Scientist: The target is ribonuclease VapC from Acidobacteriota: MKRAYFDASAIAKLIREEPESLALVEFLEDPMEAVTSGLSEVEVPRALRRYGIEAGDVAEALRGFVVVSIDADIRARASALEPPAMRSLDALHLATAMAIGTDGLQIVTYDDRLAAAARAHGLVVAQPGKVPA

The starting nanobody, numbered sequentially along its chain, is: QVQLVESGGGLVQAGGSLRLSCAASGSFLNSIIMGWYRQAPGKQRELVATILLYDSPLYADSVKGRFTISRDNAKNTVYLQMNSLKPEDTAVYYCRHLKKESYVNEVYWGQGTQVTVSS

The predicted pose of the binder on its target:
Amino acid sequence: MKRAYFDASAIAKLIREEPESLALVEFLEDPMEAVTSGLSEVEVPRALRRYGIEAGDVAEALRGFVVVSIDADIRARASALEPPAMRSLDALHLATAMAIGTDGLQIVTYDDRLAAAARAHGLVVAQPGKVPA
Amino acid sequence: QVQLVESGGGLVQAGGSLRLSCAASGSFLNSIIMGWYRQAPGKQRELVATILLYDSPLYADSVKGRFTISRDNAKNTVYLQMNSLKPEDTAVYYCRHLKKESYVNEVYWGQGTQVTVSS
Repeated sequence: MKRAYFDASAIAKLIREEPESLALVEFLEDPMEAVTSGLSEVEVPRALRRYGIEAGDVAEALRGFVVVSIDADIRARASALEPPAMRSLDALHLATAMAIGTDGLQIVTYDDRLAAAARAHGLVVAQPGKVPA
Repeated sequence: QVQLVESGGGLVQAGGSLRLSCAASGSFLNSIIMGWYRQAPGKQRELVATILLYDSPLYADSVKGRFTISRDNAKNTVYLQMNSLKPEDTAVYYCRHLKKESYVNEVYWGQGTQVTVSS
């Protein structure tokens, strides 16, 4: 089964039109398990607040995702991730993604630091519609 | 299983208008993304318009300003209003739903409706 872990940068593009939104919708044409972290319930509303999108409206939009809680197991995994200099939020995203299993998993993110961290751990990163430098 | 039924296609002269409808046999409750695609003979299927998660419309550049997507949740129906039609809009138009089924997103396609725009 195809699985994809979405961070807040990707989810926001499914809520509000951005340059990559069309390609991201097309990426979702394949059947997949769409997963995110409980962090997204904080990060997405914060990212969209300046556009007048209320937290309640974001919660409704997140119904399309499996939202994984940051429990004691996820926190323990995140604290152990290499390297020690990795940002704590990046570590929490990666720990959550790895906890759901990496077979057939893609990390969907437009955040350069998370993308680099995911690739360094051997994970496949998808950035539909992103224009290379 | 969700069934999607398109209607409203037909033959129209350039500059004319058509309104496509896509009625779903099931509830929109678990629908994540709903939209319209089209396929002209010998070409790949392409996105025309979609409704994002917060009901924000998204359009392909080729139809922006001419087409309007909307939905009626009470009727489980998605509409595509097509104005200022051009011969290049000639295609089979397909309704598409992305729905969450259990823990997996599934894509459902309609049978398609023909739109022919004559000069």

Colleague: All structures and binding outcomes here are computed, not measured.

Scientist: What would you expect if Y54D/L58F were applied to the binder's CDR2 loop?

Colleague: The starting design has no reliable pose, so the old contacts are unknown. Expect weaker binding, likely. The mutant cannot be placed reliably either, leaving no structural explanation. The start remains the baseline.

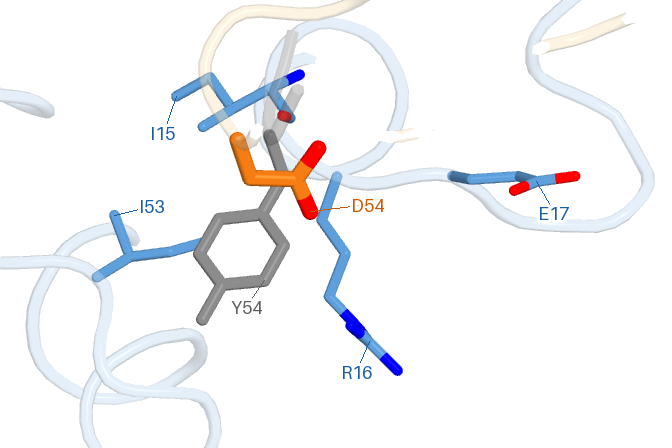
Y54D near target Ile15, Arg16, Glu17 and Ile53, with the old binder overlaid on the new pose, the old side chain gray, the new orange and target residues blue. Here and below, any dashes link polar atoms that lie close in one sampled model; a bond that most other predictions lack is treated as absent in the text.

Scientist: Tell me whether Y54E/L58F, at the same positions, affects binding.

Colleague: It seems to: predicted binding weakens. The pose stays uncertain, and since both mutants share L58F, the acids at position 54 cannot be singled out.

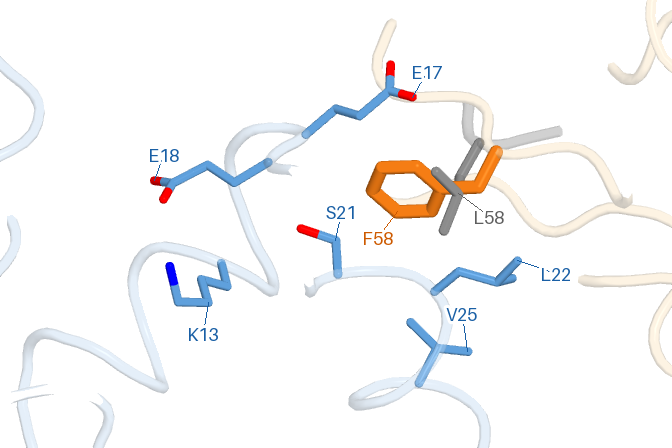
L58F near target Glu17, Ser21, Leu22 and Val25.

Scientist: Is binding enhanced by L52R/Y54R, which adds positive charge to CDR2?

Colleague: No, it is predicted to diminish. Neither the old nor the new residues have dependable contacts to explain why.

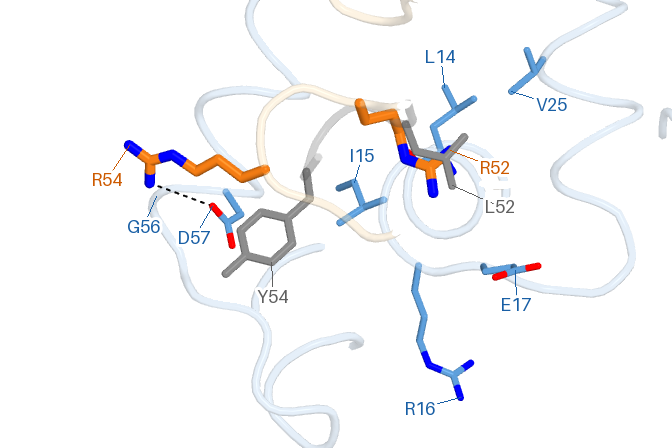
L52R/Y54R near target Leu14, Ile15, Arg16 and Asp57.

Scientist: What would you expect from Y54L alone?

Colleague: Expect stronger binding, probably. A credible pose emerges, with binder Leu54 against target Ile15, Asp57 and Ala61. A compact nonpolar side chain plausibly suits this partly hydrophobic patch between helices. This becomes the baseline.

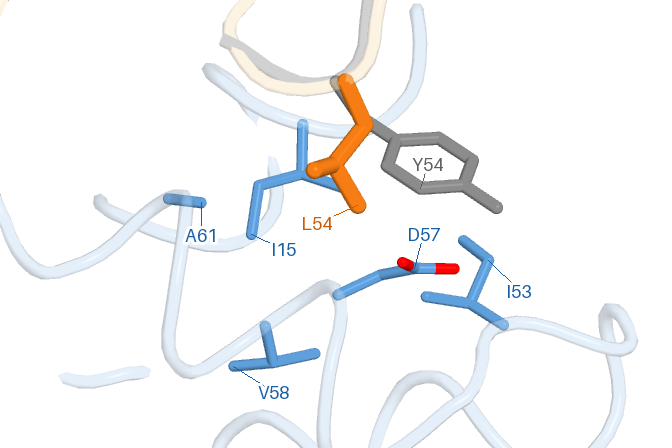
Y54L near target Ile15, Asp57 and Ala61.

Scientist: Tell me whether L54F/V104Y affects binding. It enlarges that leucine and CDR3's Val104, which touches target Met1.

Colleague: It seems to: predicted binding weakens sharply. The pose becomes unreliable. Either aromatic ring might be too bulky, but their effects cannot be separated.

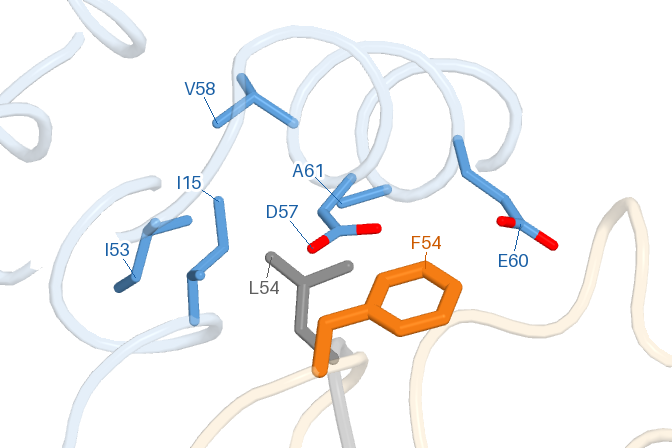
L54F near target Ile15, Ile53, Asp57 and Ala61.

Scientist: Is binding enhanced by L53N/V104L? Binder Val104 touches target Met1, while CDR2's Leu53 rests against target Leu14, Ile15 and Ala61, sharing a backbone hydrogen bond with Leu14.

Colleague: No, it is greatly diminished in the prediction, and no clear pose survives. Putting polar asparagine into a hydrophobic patch is a plausible cause, though V104L may contribute.

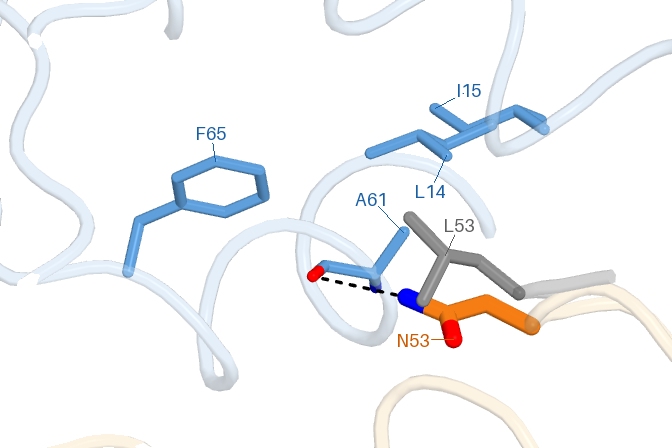
L53N near target Leu14, Ile15, Ala61 and Phe65.

Scientist: What would you expect from T50N/L54F? In CDR2, Thr50 touches target Val25, and Leu54 meets target Ile15, Asp57 and Ala61.

Colleague: Expect much weaker binding, likely. The binder again cannot be placed with confidence. Phenylalanine at 54 is a recurring suspect, but asparagine might also suit Val25 poorly.

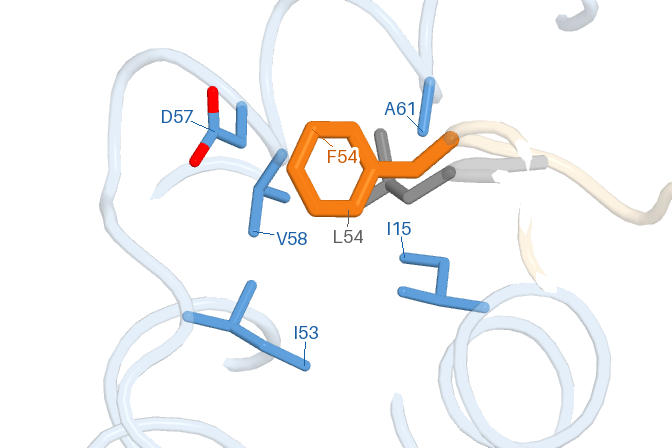
L54F near target Ile15, Asp57, Val58 and Ala61.

Scientist: Tell me whether S31V/S56E affects binding. CDR1's Ser31 has no consistent contact, and CDR2's Ser56 only grazes target Ile15 and Glu17.

Colleague: It seems to: predicted binding improves greatly, making this the baseline. The backbone of Val31 hydrogen-bonds to target Arg63. Glu56 lies against target Arg16 and hydrogen-bonds to the backbone of Glu17, despite their like-charged acid groups being close. Binder Leu54 also gains target Ile53 and Glu60, and Val104 gains target Met32. Anchoring both loops may seat the binder better, though neither replacement earns the credit alone.

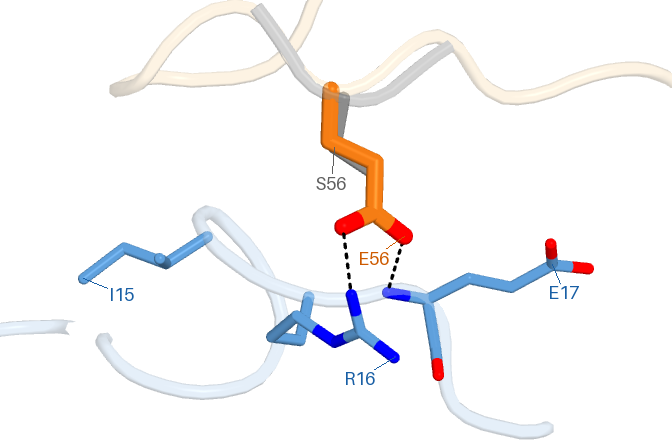
S56E near target Ile15, Arg16 and Glu17.

Scientist: Is binding enhanced by K100R? CDR3's Lys100 touches target Gly64 and hydrogen-bonds to the backbones of target Arg63 and Phe65.

Colleague: No, modelled binding is diminished. Arginine keeps only the Arg63 bond. The charge is unchanged, so its broad, flat tip probably fits this target loop less well than lysine's small amino group.

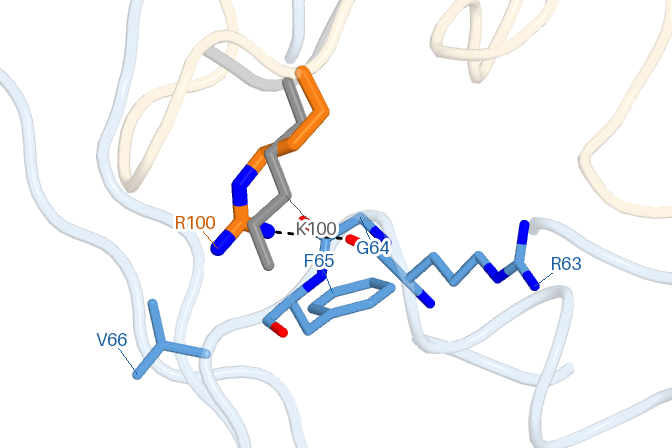
K100R near target Arg63, Gly64 and Phe65.

Scientist: What would you expect from D55G/V104I? CDR2's Asp55 sits near target Glu60, and binder Val104 contacts target Met1 and Met32.

Colleague: Expect stronger binding, probably. Gly55 makes no lasting contact, while Ile104 keeps both methionines and adds target Glu33. Relief of charge repulsion, extra packing or both could explain it. Both replacements join the baseline.

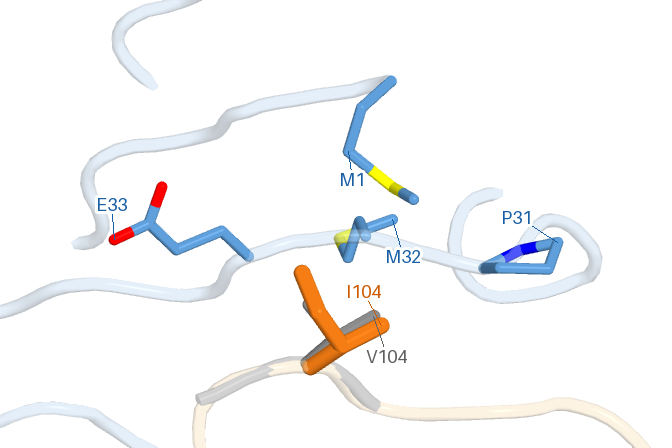
V104I near target Met1, Met32 and Glu33.

Scientist: Tell me whether Y103T affects binding. CDR3's Tyr103 just brushes target Met32, Glu33 and Val66.

Colleague: It doesn't appear to in the prediction. Threonine settles against Val66, suggesting that the ring contributes little at this edge. The baseline keeps tyrosine.

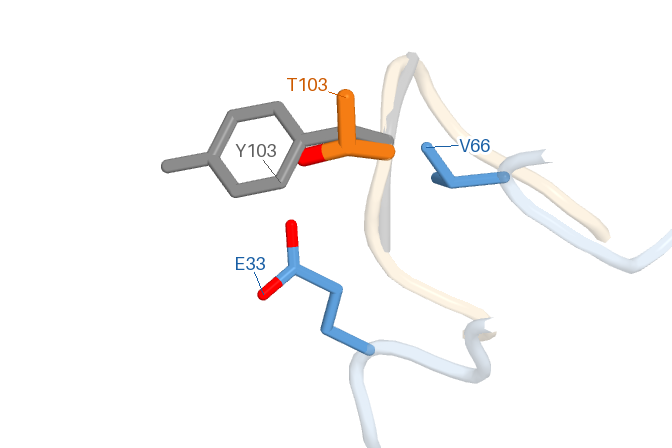
Y103T near target Glu33 and Val66.

Scientist: Is binding enhanced by L53K/L54F? Binder Leu53 covers target Leu14, Ile15 and Ala61, with backbone bonds to Leu14 and Arg63. Leu54 meets target Ile15, Ile53, Glu60 and Ala61.

Colleague: No, predicted binding falls steeply, and the pose shifts. Lys53 trades those contacts for salt bridges with target Asp57 and Glu60. Phe54 touches target Ile15, Arg16, Ile53 and Asp57, with backbone bonds to Ile15 and Glu17. Despite some gains elsewhere, binder Ile32 loses target Arg63 and Gly64. The salt bridges apparently cannot make up for the original fit.

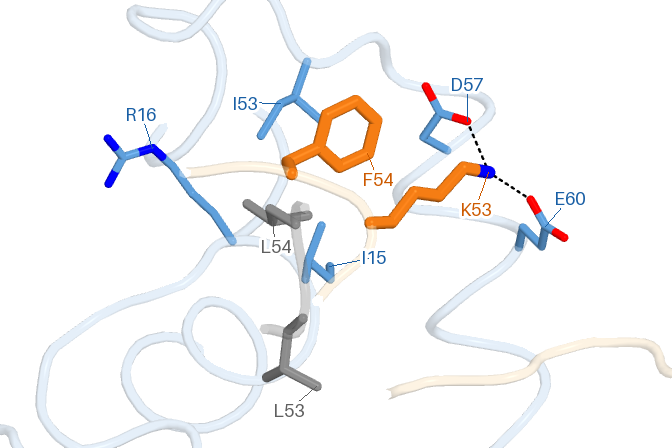
L53K/L54F near target Ile15, Asp57 and Glu60, with the old binder overlaid on the new pose.

Scientist: What would you expect from I33L/R96F? CDR1's Ile33 lightly touches target Leu14, Val25 and Leu28, and CDR3's Arg96 hydrogen-bonds to the backbone of that Leu28.

Colleague: Expect stronger binding, probably. Leu33 sits against Val25, while Phe96 has no stable target partner. Binder Leu54 regains target Asp57, but Lys100 loses target Arg63, and Val107 loses target Asp30 and Pro31. Better helix packing may outweigh the losses, though the contacts do not settle it. This is the new baseline.

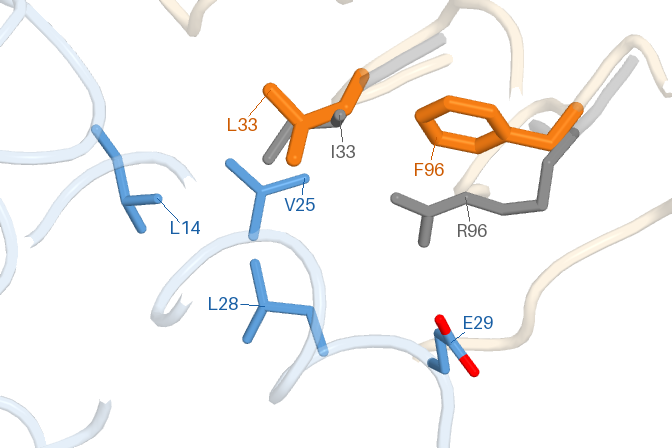
I33L/R96F near target Leu14, Val25, Leu28 and Glu29.

Scientist: Tell me whether L52N affects binding. CDR2's Leu52 lies along target Leu14, Ile15 and Arg16.

Colleague: It seems to: computed binding weakens greatly. Asparagine hydrogen-bonds to the backbones of Leu14 and Ile15, but binder Val31 and Ile32 lose their bonds to target Arg63, and framework Leu47 loses its bond to target Glu26. Leucine's nonpolar packing probably helps position the wider interface.

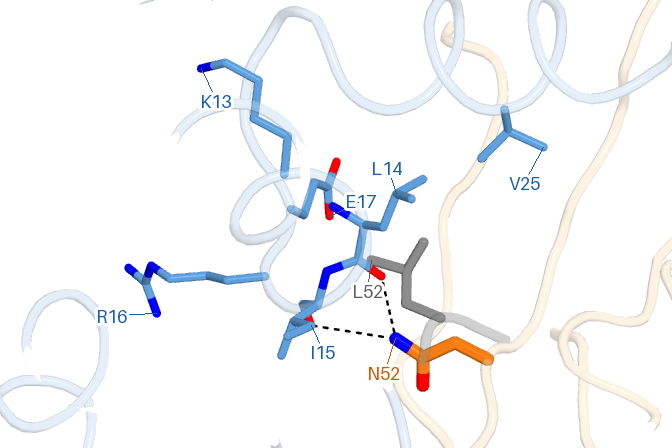
L52N near target Leu14, Ile15 and Arg16.

Scientist: Is binding enhanced by F96R/K100L? Binder Phe96 has no regular contact, while Lys100 touches target Gly64 and bonds to the backbone of Phe65.

Colleague: No, it is predicted to be much diminished. Arg96 forms a salt bridge with target Glu29, and Leu100 keeps Gly64 but lacks the Phe65 bond. Binder Asn105 gains contacts, yet Val31 and Ile32 let go of target Arg63. Losing lysine's hydrogen-bond donor may matter, although the restored arginine could share the blame.

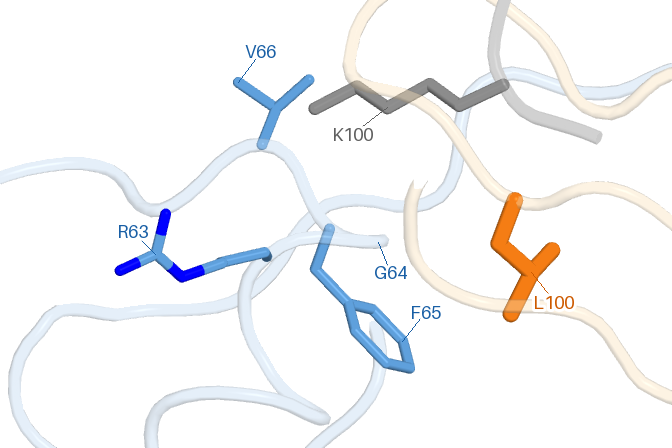
K100L near target Arg63, Gly64 and Phe65.

Scientist: What would you expect from I32V/E56D? Binder Ile32 touches target Gly64 and bonds through its backbone to Arg63. Glu56 now forms a salt bridge with target Arg16, alongside its bond to Glu17's backbone.

Colleague: Expect roughly unchanged binding. Val32 preserves both contacts, while the shorter Asp56 only skims target Ile15 and Arg16. The salt bridge therefore seems dispensable, unless valine compensates. The baseline stays.

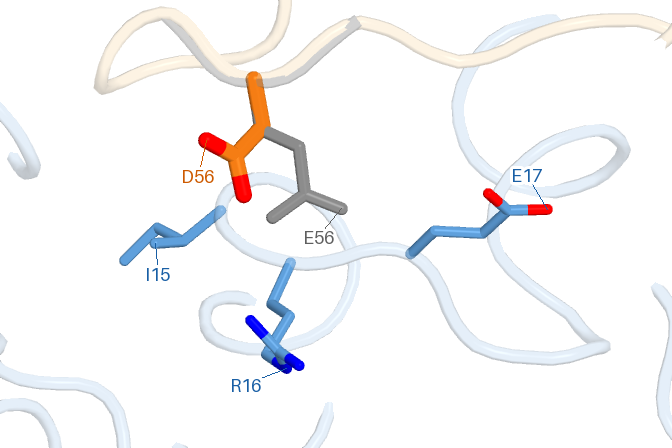
E56D near target Ile15, Arg16 and Glu17.

Scientist: Tell me whether L53I/L58R affects binding. Binder Leu53 still covers target Leu14, Ile15 and Ala61, and Leu58 rests on target Glu17, Ser21 and Leu22.

Colleague: It seems to: predicted binding weakens severely. With no trustworthy pose, the cause is uncertain. Isoleucine's branching near the backbone could disturb CDR2, or arginine could fit the helix face poorly.

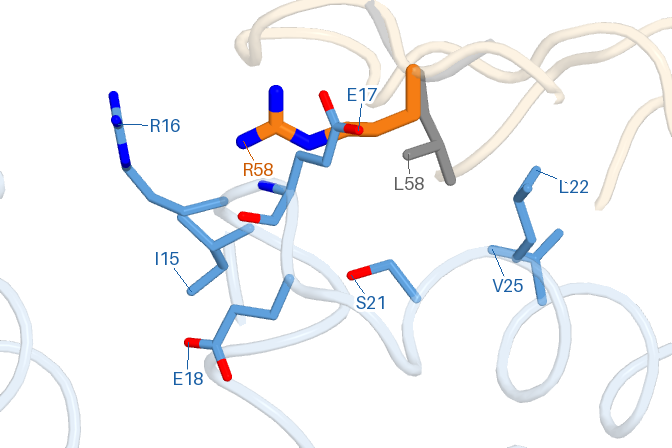
L58R near target Glu17, Ser21 and Leu22, with the mutant overlaid on the baseline pose.

Scientist: Is binding enhanced by L52A/L53Y? Both binder leucines contact target Leu14 and Ile15.

Colleague: No, modelled binding is greatly diminished, and the pose is unresolved. Alanine may leave a gap while tyrosine crowds the patch, but neither effect is isolated.

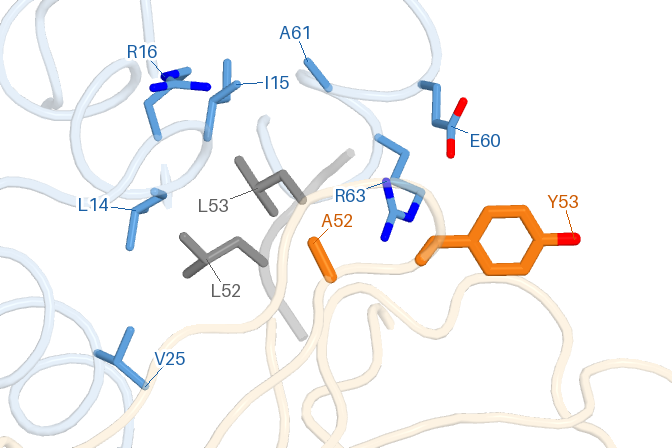
L52A/L53Y near target Leu14, Ile15 and Ala61, with the mutant overlaid on the baseline pose.

Scientist: Which design comes out best overall?

Colleague: The one carrying S31V/I33L/Y54L/D55G/S56E/R96F/V104I, with a confident interface and far better predicted binding than the start: QVQLVESGGGLVQAGGSLRLSCAASGSFLNVILMGWYRQAPGKQRELVATILLLGEPLYADSVKGRFTISRDNAKNTVYLQMNSLKPEDTAVYYCFHLKKESYINEVYWGQGTQVTVSS

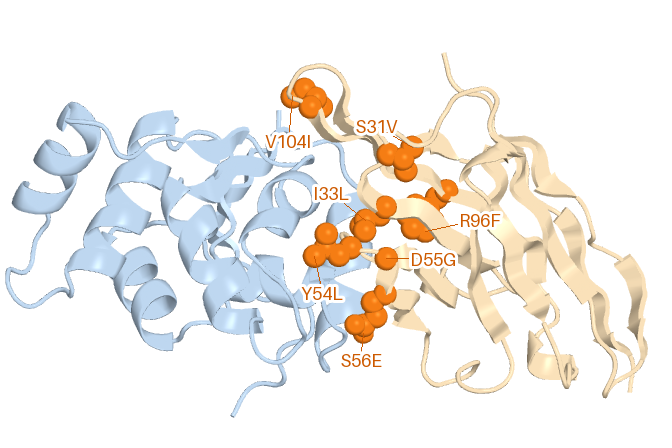
The final complex, with the target pale blue, the binder pale orange and side chains that differ from the start as orange spheres.

Scientist: What does this target want from a binder?

Colleague: The predictions favor leucines at binder positions 52, 53 and 54, covering the patch around target Leu14, Ile15 and Ala61. Single replacements support 52 and 54, while the case for 53 rests on paired ones. Binder Leu33, Leu47, Thr50 and Leu58 extend the packing along the target helix bearing Leu22 and Val25.

Around that core, they favor CDR1 backbone bonds to target Arg63, lysine at 100 to reach the backbone of target Phe65, and an aliphatic residue such as isoleucine at 104 beside target Met1 and Met32. Val31 with Glu56, Gly55 with Ile104, and Leu33 with Phe96 are supported only as pairs. Binder positions 32, 56 and 103 appear to tolerate some shortening.

They disfavor asparagine at 52 and arginine at 100. Mutants that include a charge at 52 to 54, or introduce an aromatic ring at 53 or 54, also fare poorly. New hydrogen bonds or salt bridges are not expected to repay the loss of that leucine packing.